# Editing a minibinder against a Nitrospiraceae PqqD family protein

A tyrosine on a strand, with valine and leucine side chains nearby, marked the binding site on the target, a PqqD family protein from Nitrospiraceae. Helices lined with leucine and isoleucine formed the rest of the site. All structures and binding effects described here were computed, and none was measured.

Target sequence: MADCVSTMTVPGTTGTSIDRRELDRIGLRSSPDVQGTTMDGETVLLNLSSGRYYTLNRLGSVIWEHCTGQNTIADIHAAICDRFDVVPSRALDDLIDLINELIQEGLLQQERR

Starting binder, 63 residues: RRRVKVSEKLMKRILLALYVMLEEAIKEGKSEETIEAIKEMIEEIKEEIKNGEFIADDINYAQ

Predicted complex (target, then binder):
């Protein structure tokens, strides 16, 4: 069964631009103000600056795992496609949506290479 | 801004994850401010469970 339901999706994120022509040059690093713990493949994040907490599902947790400053968006997309049975173009759309949400919430920082 | 209703079961799982987070922070020698922030969130989640308030910020990758 293909169940593409996200329990939390933030469409139309303003102020964040990710140029799809430069995915191999955009790195991602977690904010220093975030504490995270992964349990049974799902992650809880606490933003120390805001006092807000968040949950990530299994795929979001894998993406978060790769946001170390060592991987570009292209690297993460490849890792998702290698590890999961997904349509690459759909996976990229969902990845970029998630990245934008994490940046908007102050959990993730974009680094240009 | 996305706030979603969550089950009591999920809230209790979040609470458990926060206790693990606290233990990890102590073991890793995180600052006193960080450890206190985690403790404060634990107490907030405990109170939300007691009061039946099941709303969380949830960020997920679609499958």
């Amino acid at each position: 069964m293909a169940d593409c339901v996200s329990t939390m999706t933030v469409p139309g994120t303003t102020g964040t631009s990710i140029d799809r022509r430069e995915l191999d040059r955009i790195g991602l690093r977690s904010s220093p103000d975030v504490q995270g713990t992964t349990m049974d493949g799902e992650t809880v994040l606490l933003n120390l600056s805001s006092g807000r907490y968040y949950t990530l599902n299994r795929l979001g947790s894998v993406i978060w795992e790769h946001c170390t400053g060592q991987n570009t968006i292209a690297d993460i997309h490849a890792a998702i496609c290698d590890r999961f049975d997904v349509v690459p173009s759909r996976a990229l759309d969902d990845l970029i949506d998630l990245i934008n949400e994490l940046i908007q919430e102050g959990l993730l920082q974009q680094e240009r290479r | 801004r996305r706030r979603v209703k969550v089950s009591e079961k999920l809230m209790k799982r979040i609470l458990l994850a926060l206790y693990v987070m606290l233990e990890e922070a102590i073991k890793e020698g995180k600052s006193e401010e960080t450890i206190e922030a985690i403790k404060e969130m634990i107490e907030e989640i405990k109170e939300e469970i007691k009061n039946g308030e099941f709303i969380a910020d949830d960020i997920n990758y679609a499958q």

The binder laid two helices across the target's strands, while its second strand paired with the target's backbone and led into a loop beside the target's helices. Each step edited the incumbent, the best design so far, and was compared with it.

## 1. A17M

Ala17, in the binder's first helix, rested against the target's Met39 and Val44. Methionine here was predicted to diminish binding sharply. The binder shifted, Met17 met the target's Thr37 instead, and the binder's Ile14 left the target's Tyr53 and Thr55. There was probably too little room for a long side chain.

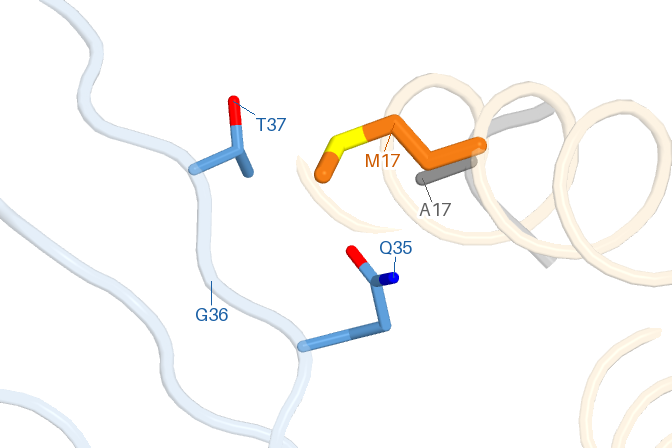
A17M near target Gln35, Gly36 and Thr37, with the old binder overlaid on the new pose, the old side chain gray, the new one orange and target residues blue. These views use one predicted model apiece and draw its polar contacts as dashes; a bond that most other predictions lack is treated as absent in the text.

## 2. Y61F

The binder's Tyr61, in the closing loop, lay among the target's Leu59, Ile63, Ala91, Asp94, Leu95 and Leu98 and hydrogen-bonded to the Ala91 backbone. Phenylalanine left predicted binding about the same, and the incumbent stayed. The ring kept its neighbors and the backbone bond to the target's Asn57 survived, so the lost hydroxyl bond seemed dispensable.

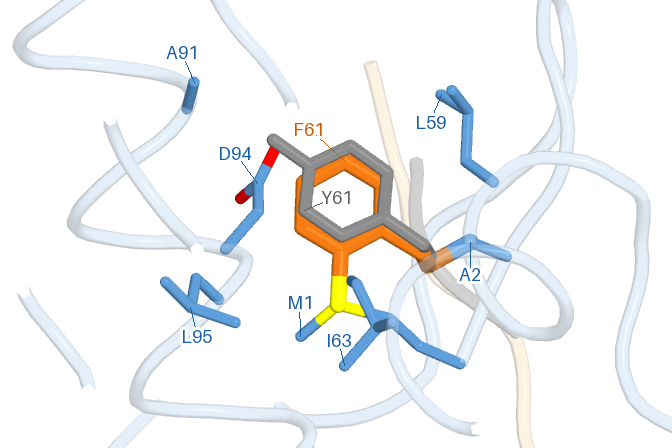
Y61F among target Leu59, Ile63, Ala91, Asp94 and Leu95.

## 3. R2Y

Arg2, on the binder's first strand, leaned on the target's Met8. The edit was predicted to diminish binding. Tyr2 found no lasting contact, perhaps because a rigid ring could not follow the path of arginine's flexible chain.

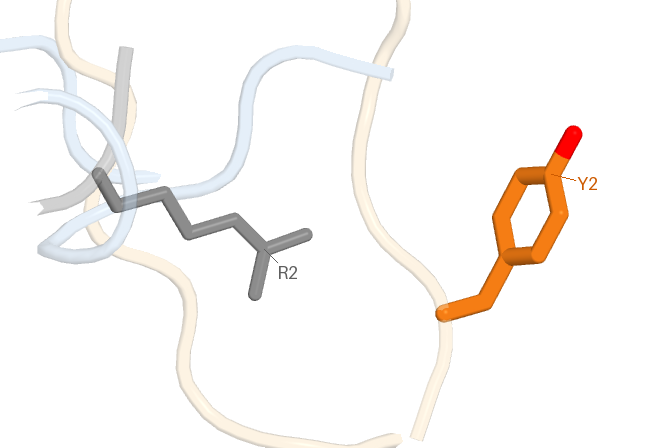
R2Y, with the old binder overlaid on the new pose and no target residue close enough to draw.

## 4. A37V

Ala37, in the binder's second helix, only grazed the target's Leu46 and Leu48. Predicted binding held steady with valine, and the edit was not kept. Val37 settled against Leu48, but this small hydrophobic addition apparently counted for little.

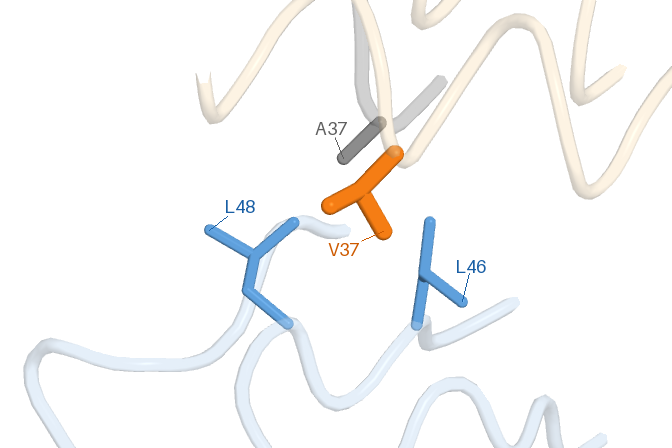
A37V beside target Leu46 and Leu48.

## 5. R1Q+R2I

The binder's Arg1 sat near the like-charged target Arg52, and its Arg2 touched the target's Met8. Together, the edits were predicted to diminish binding. Gln1 made no persistent contact and Ile2 merely brushed Met8. A weakened Met8 contact would fit step 3, although neither edit was tested alone.

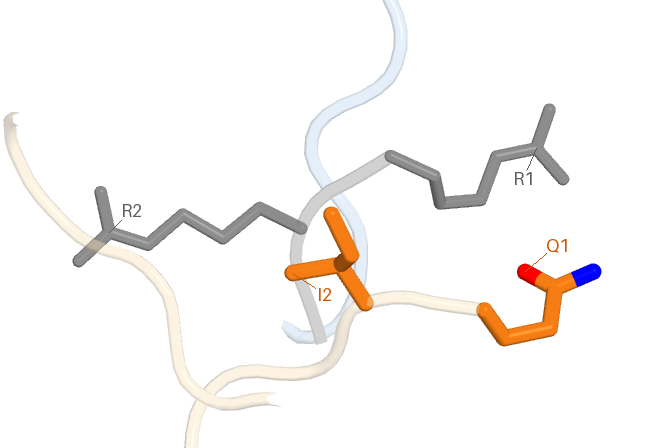
R1Q+R2I, with the old binder overlaid on the new pose and no target residue near enough to show.

## 6. A17L

This step put leucine in place of the binder's Ala17, which faced the target's Met39 and Val44. It was predicted to diminish binding greatly. The binder moved, leaving Leu17 skimming the target's Gln35, Gly36 and Thr37, and the binder's Ile14 again lost Tyr53 and Thr55. As with methionine, extra bulk seemed to keep the helix from seating.

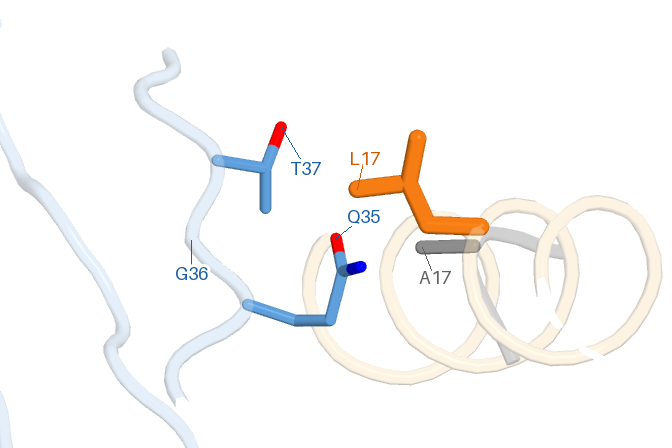
A17L near target Gln35, Gly36 and Thr37, with the old binder overlaid on the new pose.

## 7. L18R

Leu18, in the binder's first helix, made only glancing contact with the target's Val44. Arginine was predicted to diminish binding severely. The complex could not be modelled with confidence, so no new contacts could be read. A charge facing this hydrophobic surface would plausibly have been costly to bury.

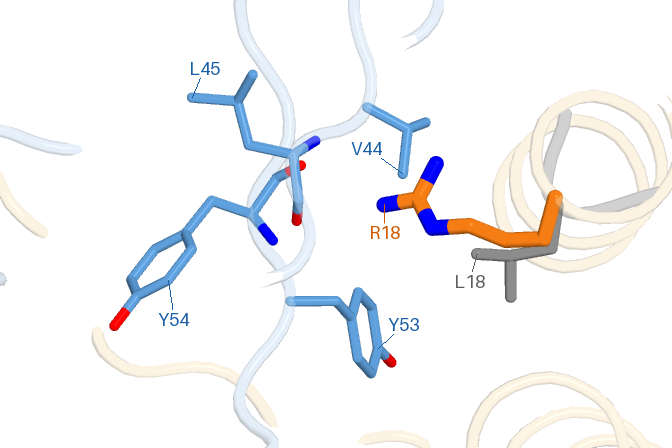
L18R overlaid on the earlier design's pose, near target Val44, Leu45, Tyr53 and Tyr54.

## 8. A17L+Y61D

The binder's Ala17 adjoined the target's Met39 and Val44, while its Tyr61 occupied the pocket around the target's Leu59, Ile63, Leu95 and Leu98. The pair was predicted to diminish binding by a wide margin, and no reliable arrangement emerged. Aspartate seemed ill suited to an oily pocket beside the target's Asp94, but A17L alone had already done comparable predicted harm, leaving the share of Y61D unknown.

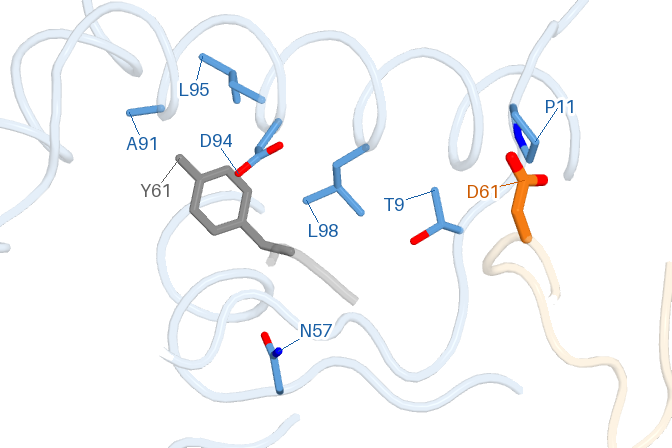
Y61D overlaid on the earlier design's pose, near target Asn57, Ala91, Asp94, Leu95 and Leu98.

## 9. L18F

Phenylalanine replaced the binder's Leu18, which just reached the target's Val44. This edit was predicted to boost binding, and the variant became the incumbent. Phe18 nestled against the target's Val44, Leu46 and Tyr53, while the binder's Met41 gave up its contact with Leu46. The broad, uncharged ring probably covered a hydrophobic patch that leucine had underfilled and arginine had not suited.

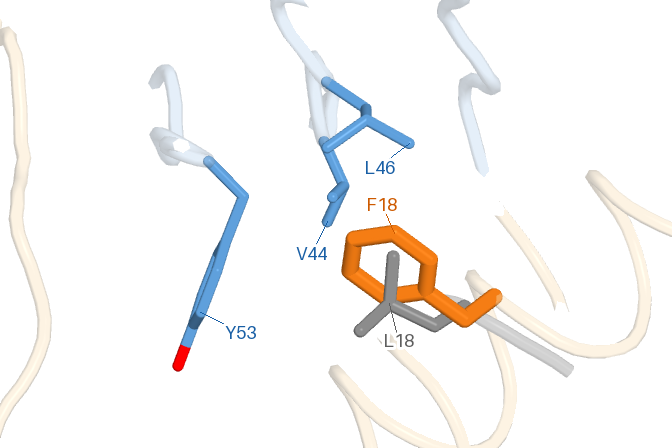
L18F beside target Val44, Leu46 and Tyr53.

## 10. I59L

In the new incumbent, Ile59 on the binder's second strand touched the target's Tyr54, Leu56, Leu98, Glu101 and Leu102, and its backbone bonded to Thr55. Leucine made no real difference to predicted binding and was not adopted. It lost Leu98 and Leu102 but kept the rest, suggesting some freedom in side-chain shape while the strand pairing held.

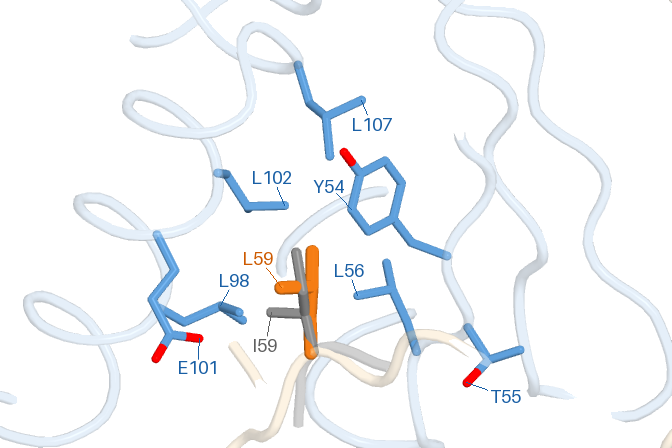
I59L among target Tyr54, Thr55, Leu56, Leu98, Glu101 and Leu102.

## 11. E24K

Glu24, in the binder's first helix, hydrogen-bonded to the target's Thr37. Reversing its charge left predicted binding essentially unchanged, so the incumbent stood. Lys24 only brushed the target's Gly36, and elsewhere a salt bridge between the binder's Asp57 and the target's Arg52 disappeared. Neither lost interaction appeared essential, perhaps because water competes well for such polar groups.

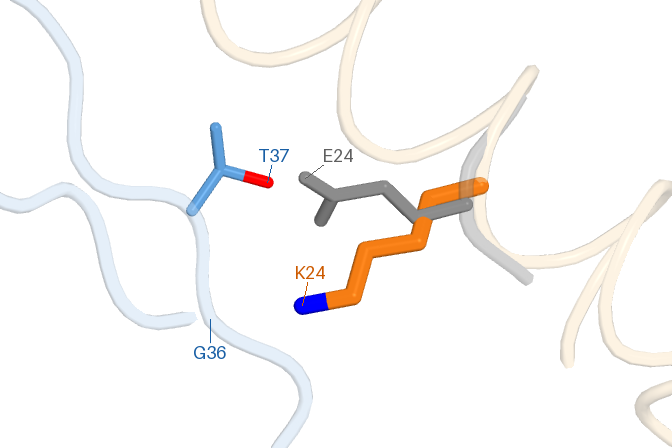
E24K beside target Gly36 and Thr37.

## 12. R13H+I38T

Arg13, in the binder's first helix, formed a salt bridge with the target's Glu42, and Ile38, in the second, lightly touched the target's Leu46. The combination was predicted to diminish binding substantially. In a shifted pose, His13 lay against the target's Thr37 and Met39 and hydrogen-bonded to Thr37 and the Thr38 backbone, while the binder's Thr38 had no stable partner. The binder's Ile14 again left Tyr53 and Thr55. Losing the salt bridge or weakening the binder's core could have been responsible, but the edits were not separated.

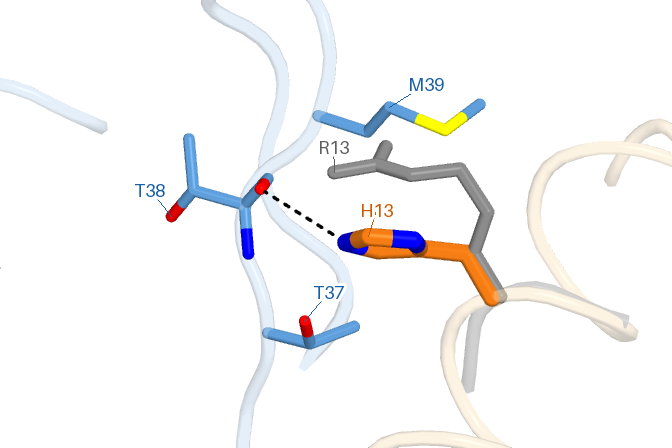
R13H near target Thr37, Thr38 and Met39, with the old binder overlaid on the new pose.

## 13. M41N

Met41, in the binder's second helix, lay against the target's Tyr53. With asparagine, predicted binding stayed level, and the edit was set aside. Asn41 only skirted the target's Leu46, Gly51 and Tyr53. The binder's Phe18 may have covered that patch well enough to make methionine optional.

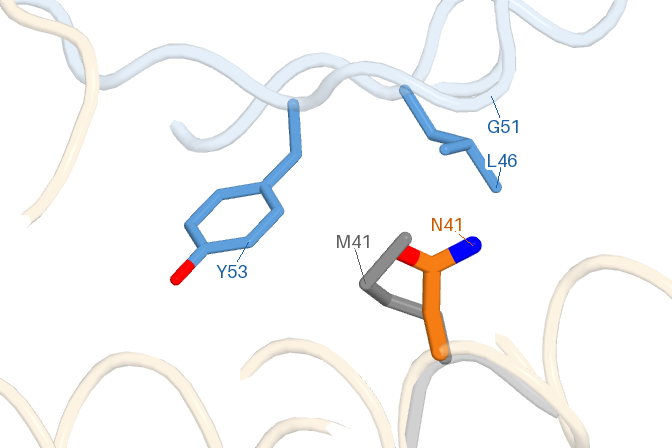
M41N near target Leu46, Gly51 and Tyr53.

## 14. K30N+Q63K

Both binder residues sat in loops, with Lys30 grazing the target's Gln35 and Gln63 grazing its Leu59 and Arg90. The edits had no clear effect on predicted binding and were not retained. Asn30 still brushed Gln35, and Lys63 held no regular contact, consistent with both positions being peripheral.

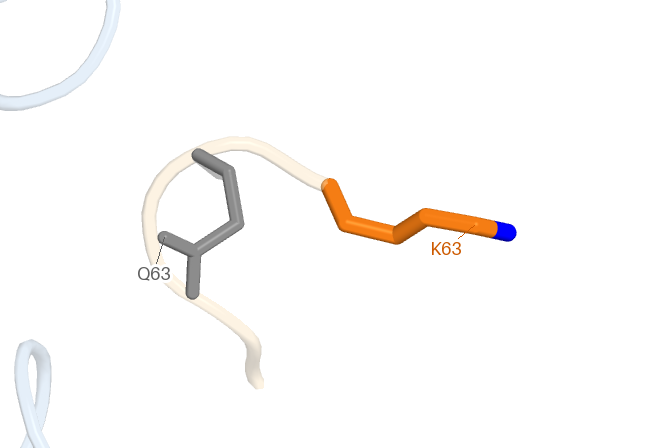
Q63K, with the old binder overlaid on the new pose and no target residue within drawing range.

## 15. R1S+D57S

The binder's Arg1 formed a salt bridge with the target's Glu105 but also pressed against the like-charged Arg52. Asp57, on the binder's second strand, bridged to that same Arg52, touched the target's Tyr54 and paired with its Thr55 backbone. The two serines were predicted to boost binding, and this variant became the incumbent.

Ser1 tucked against Tyr54, hydrogen-bonded to Glu105 and used its backbone to bond to the target's Glu101. Ser57 kept the Tyr54 contact and the strand pairing and added a hydrogen bond to Thr55. Relief of charge repulsion and closer hydrogen bonding may have outweighed the lost salt bridges, though neither edit could be credited alone.

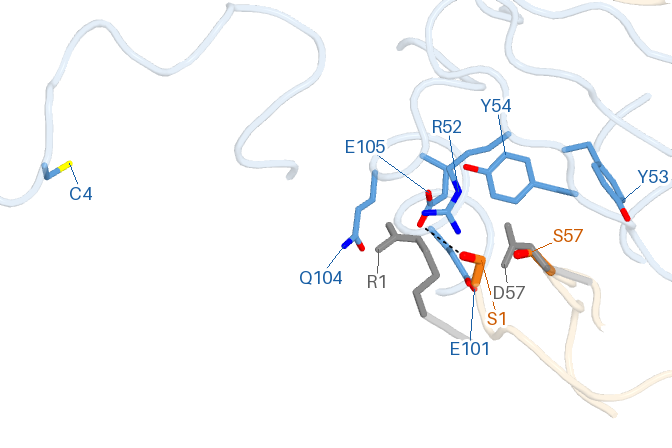
R1S+D57S near target Arg52, Tyr53, Tyr54, Glu101 and Glu105.

## 16. Y61T

The binder's Tyr61 now reached the target's Leu59, Ile63, Ile80, Asp94, Leu95 and Leu98, and bonded to the Ala91 backbone. Threonine was predicted to diminish binding. It kept only Leu59, Leu98 and the backbone bond to the target's Asn57, and the binder's Ser57 lost a hydrogen bond to Thr55. Since phenylalanine had been tolerated, the likely cause was the missing ring, which left the pocket underfilled.

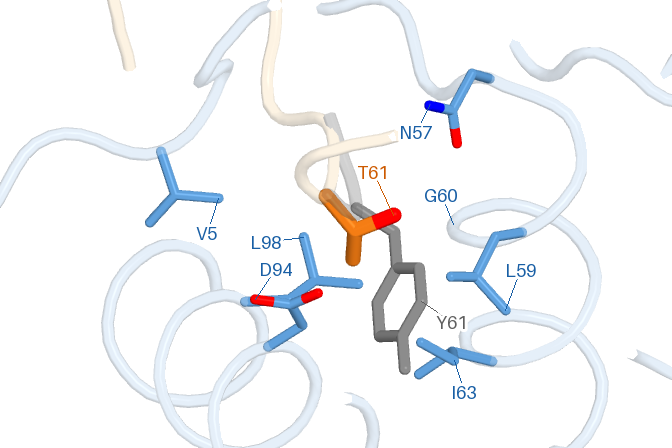
Y61T near target Asn57, Leu59, Ile63, Asp94 and Leu98.

## The final design and what the target wanted

The best design carried R1S+L18F+D57S. It had a confidently modelled interface and was predicted to bind far better than the start.

Final binder: SRRVKVSEKLMKRILLAFYVMLEEAIKEGKSEETIEAIKEMIEEIKEEIKNGEFIASDINYAQ

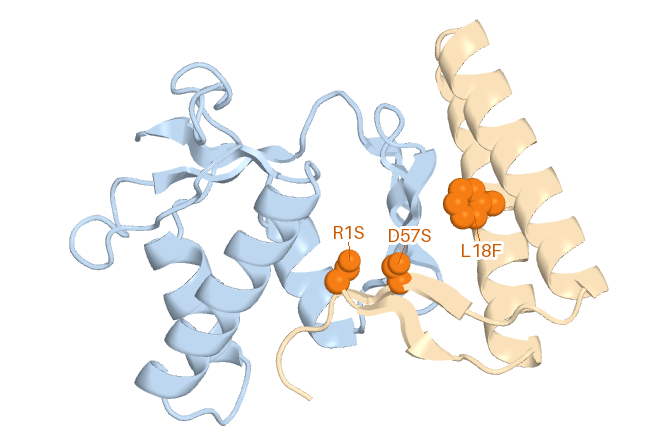
The whole final complex, with the target pale blue, the binder pale orange and the side chains that differ from the start as orange spheres.

The predictions favored aromatic rings at two binder positions: phenylalanine at 18, over the target's Val44, Leu46 and Tyr53, and tyrosine or phenylalanine at 61, in the pocket between the target's helices. Position 17 did best with a small alanine. The binder's Ile14 and Met21 added hydrophobic cover on the target's strands. Neither was edited, but Ile14 left the target's Tyr53 and Thr55 in every shifted pose.

Along the target's Tyr54 and Thr55, the predictions favored backbone pairing through binder positions 57 and 59, with isoleucine or leucine at 59 and small, polar serines at 1 and 57 together. Binder positions 24, 30, 37, 41 and 63 tolerated the edits tried.

The predictions argued against bulk at binder position 17, a positive charge at 18 and a small side chain at 61. More tentatively, they favored keeping Arg2, whose contact with the target's Met8 was not evident in the final design, and keeping the pair of Ile38 and Arg13, the latter bridging to the target's Asp40 and Glu42.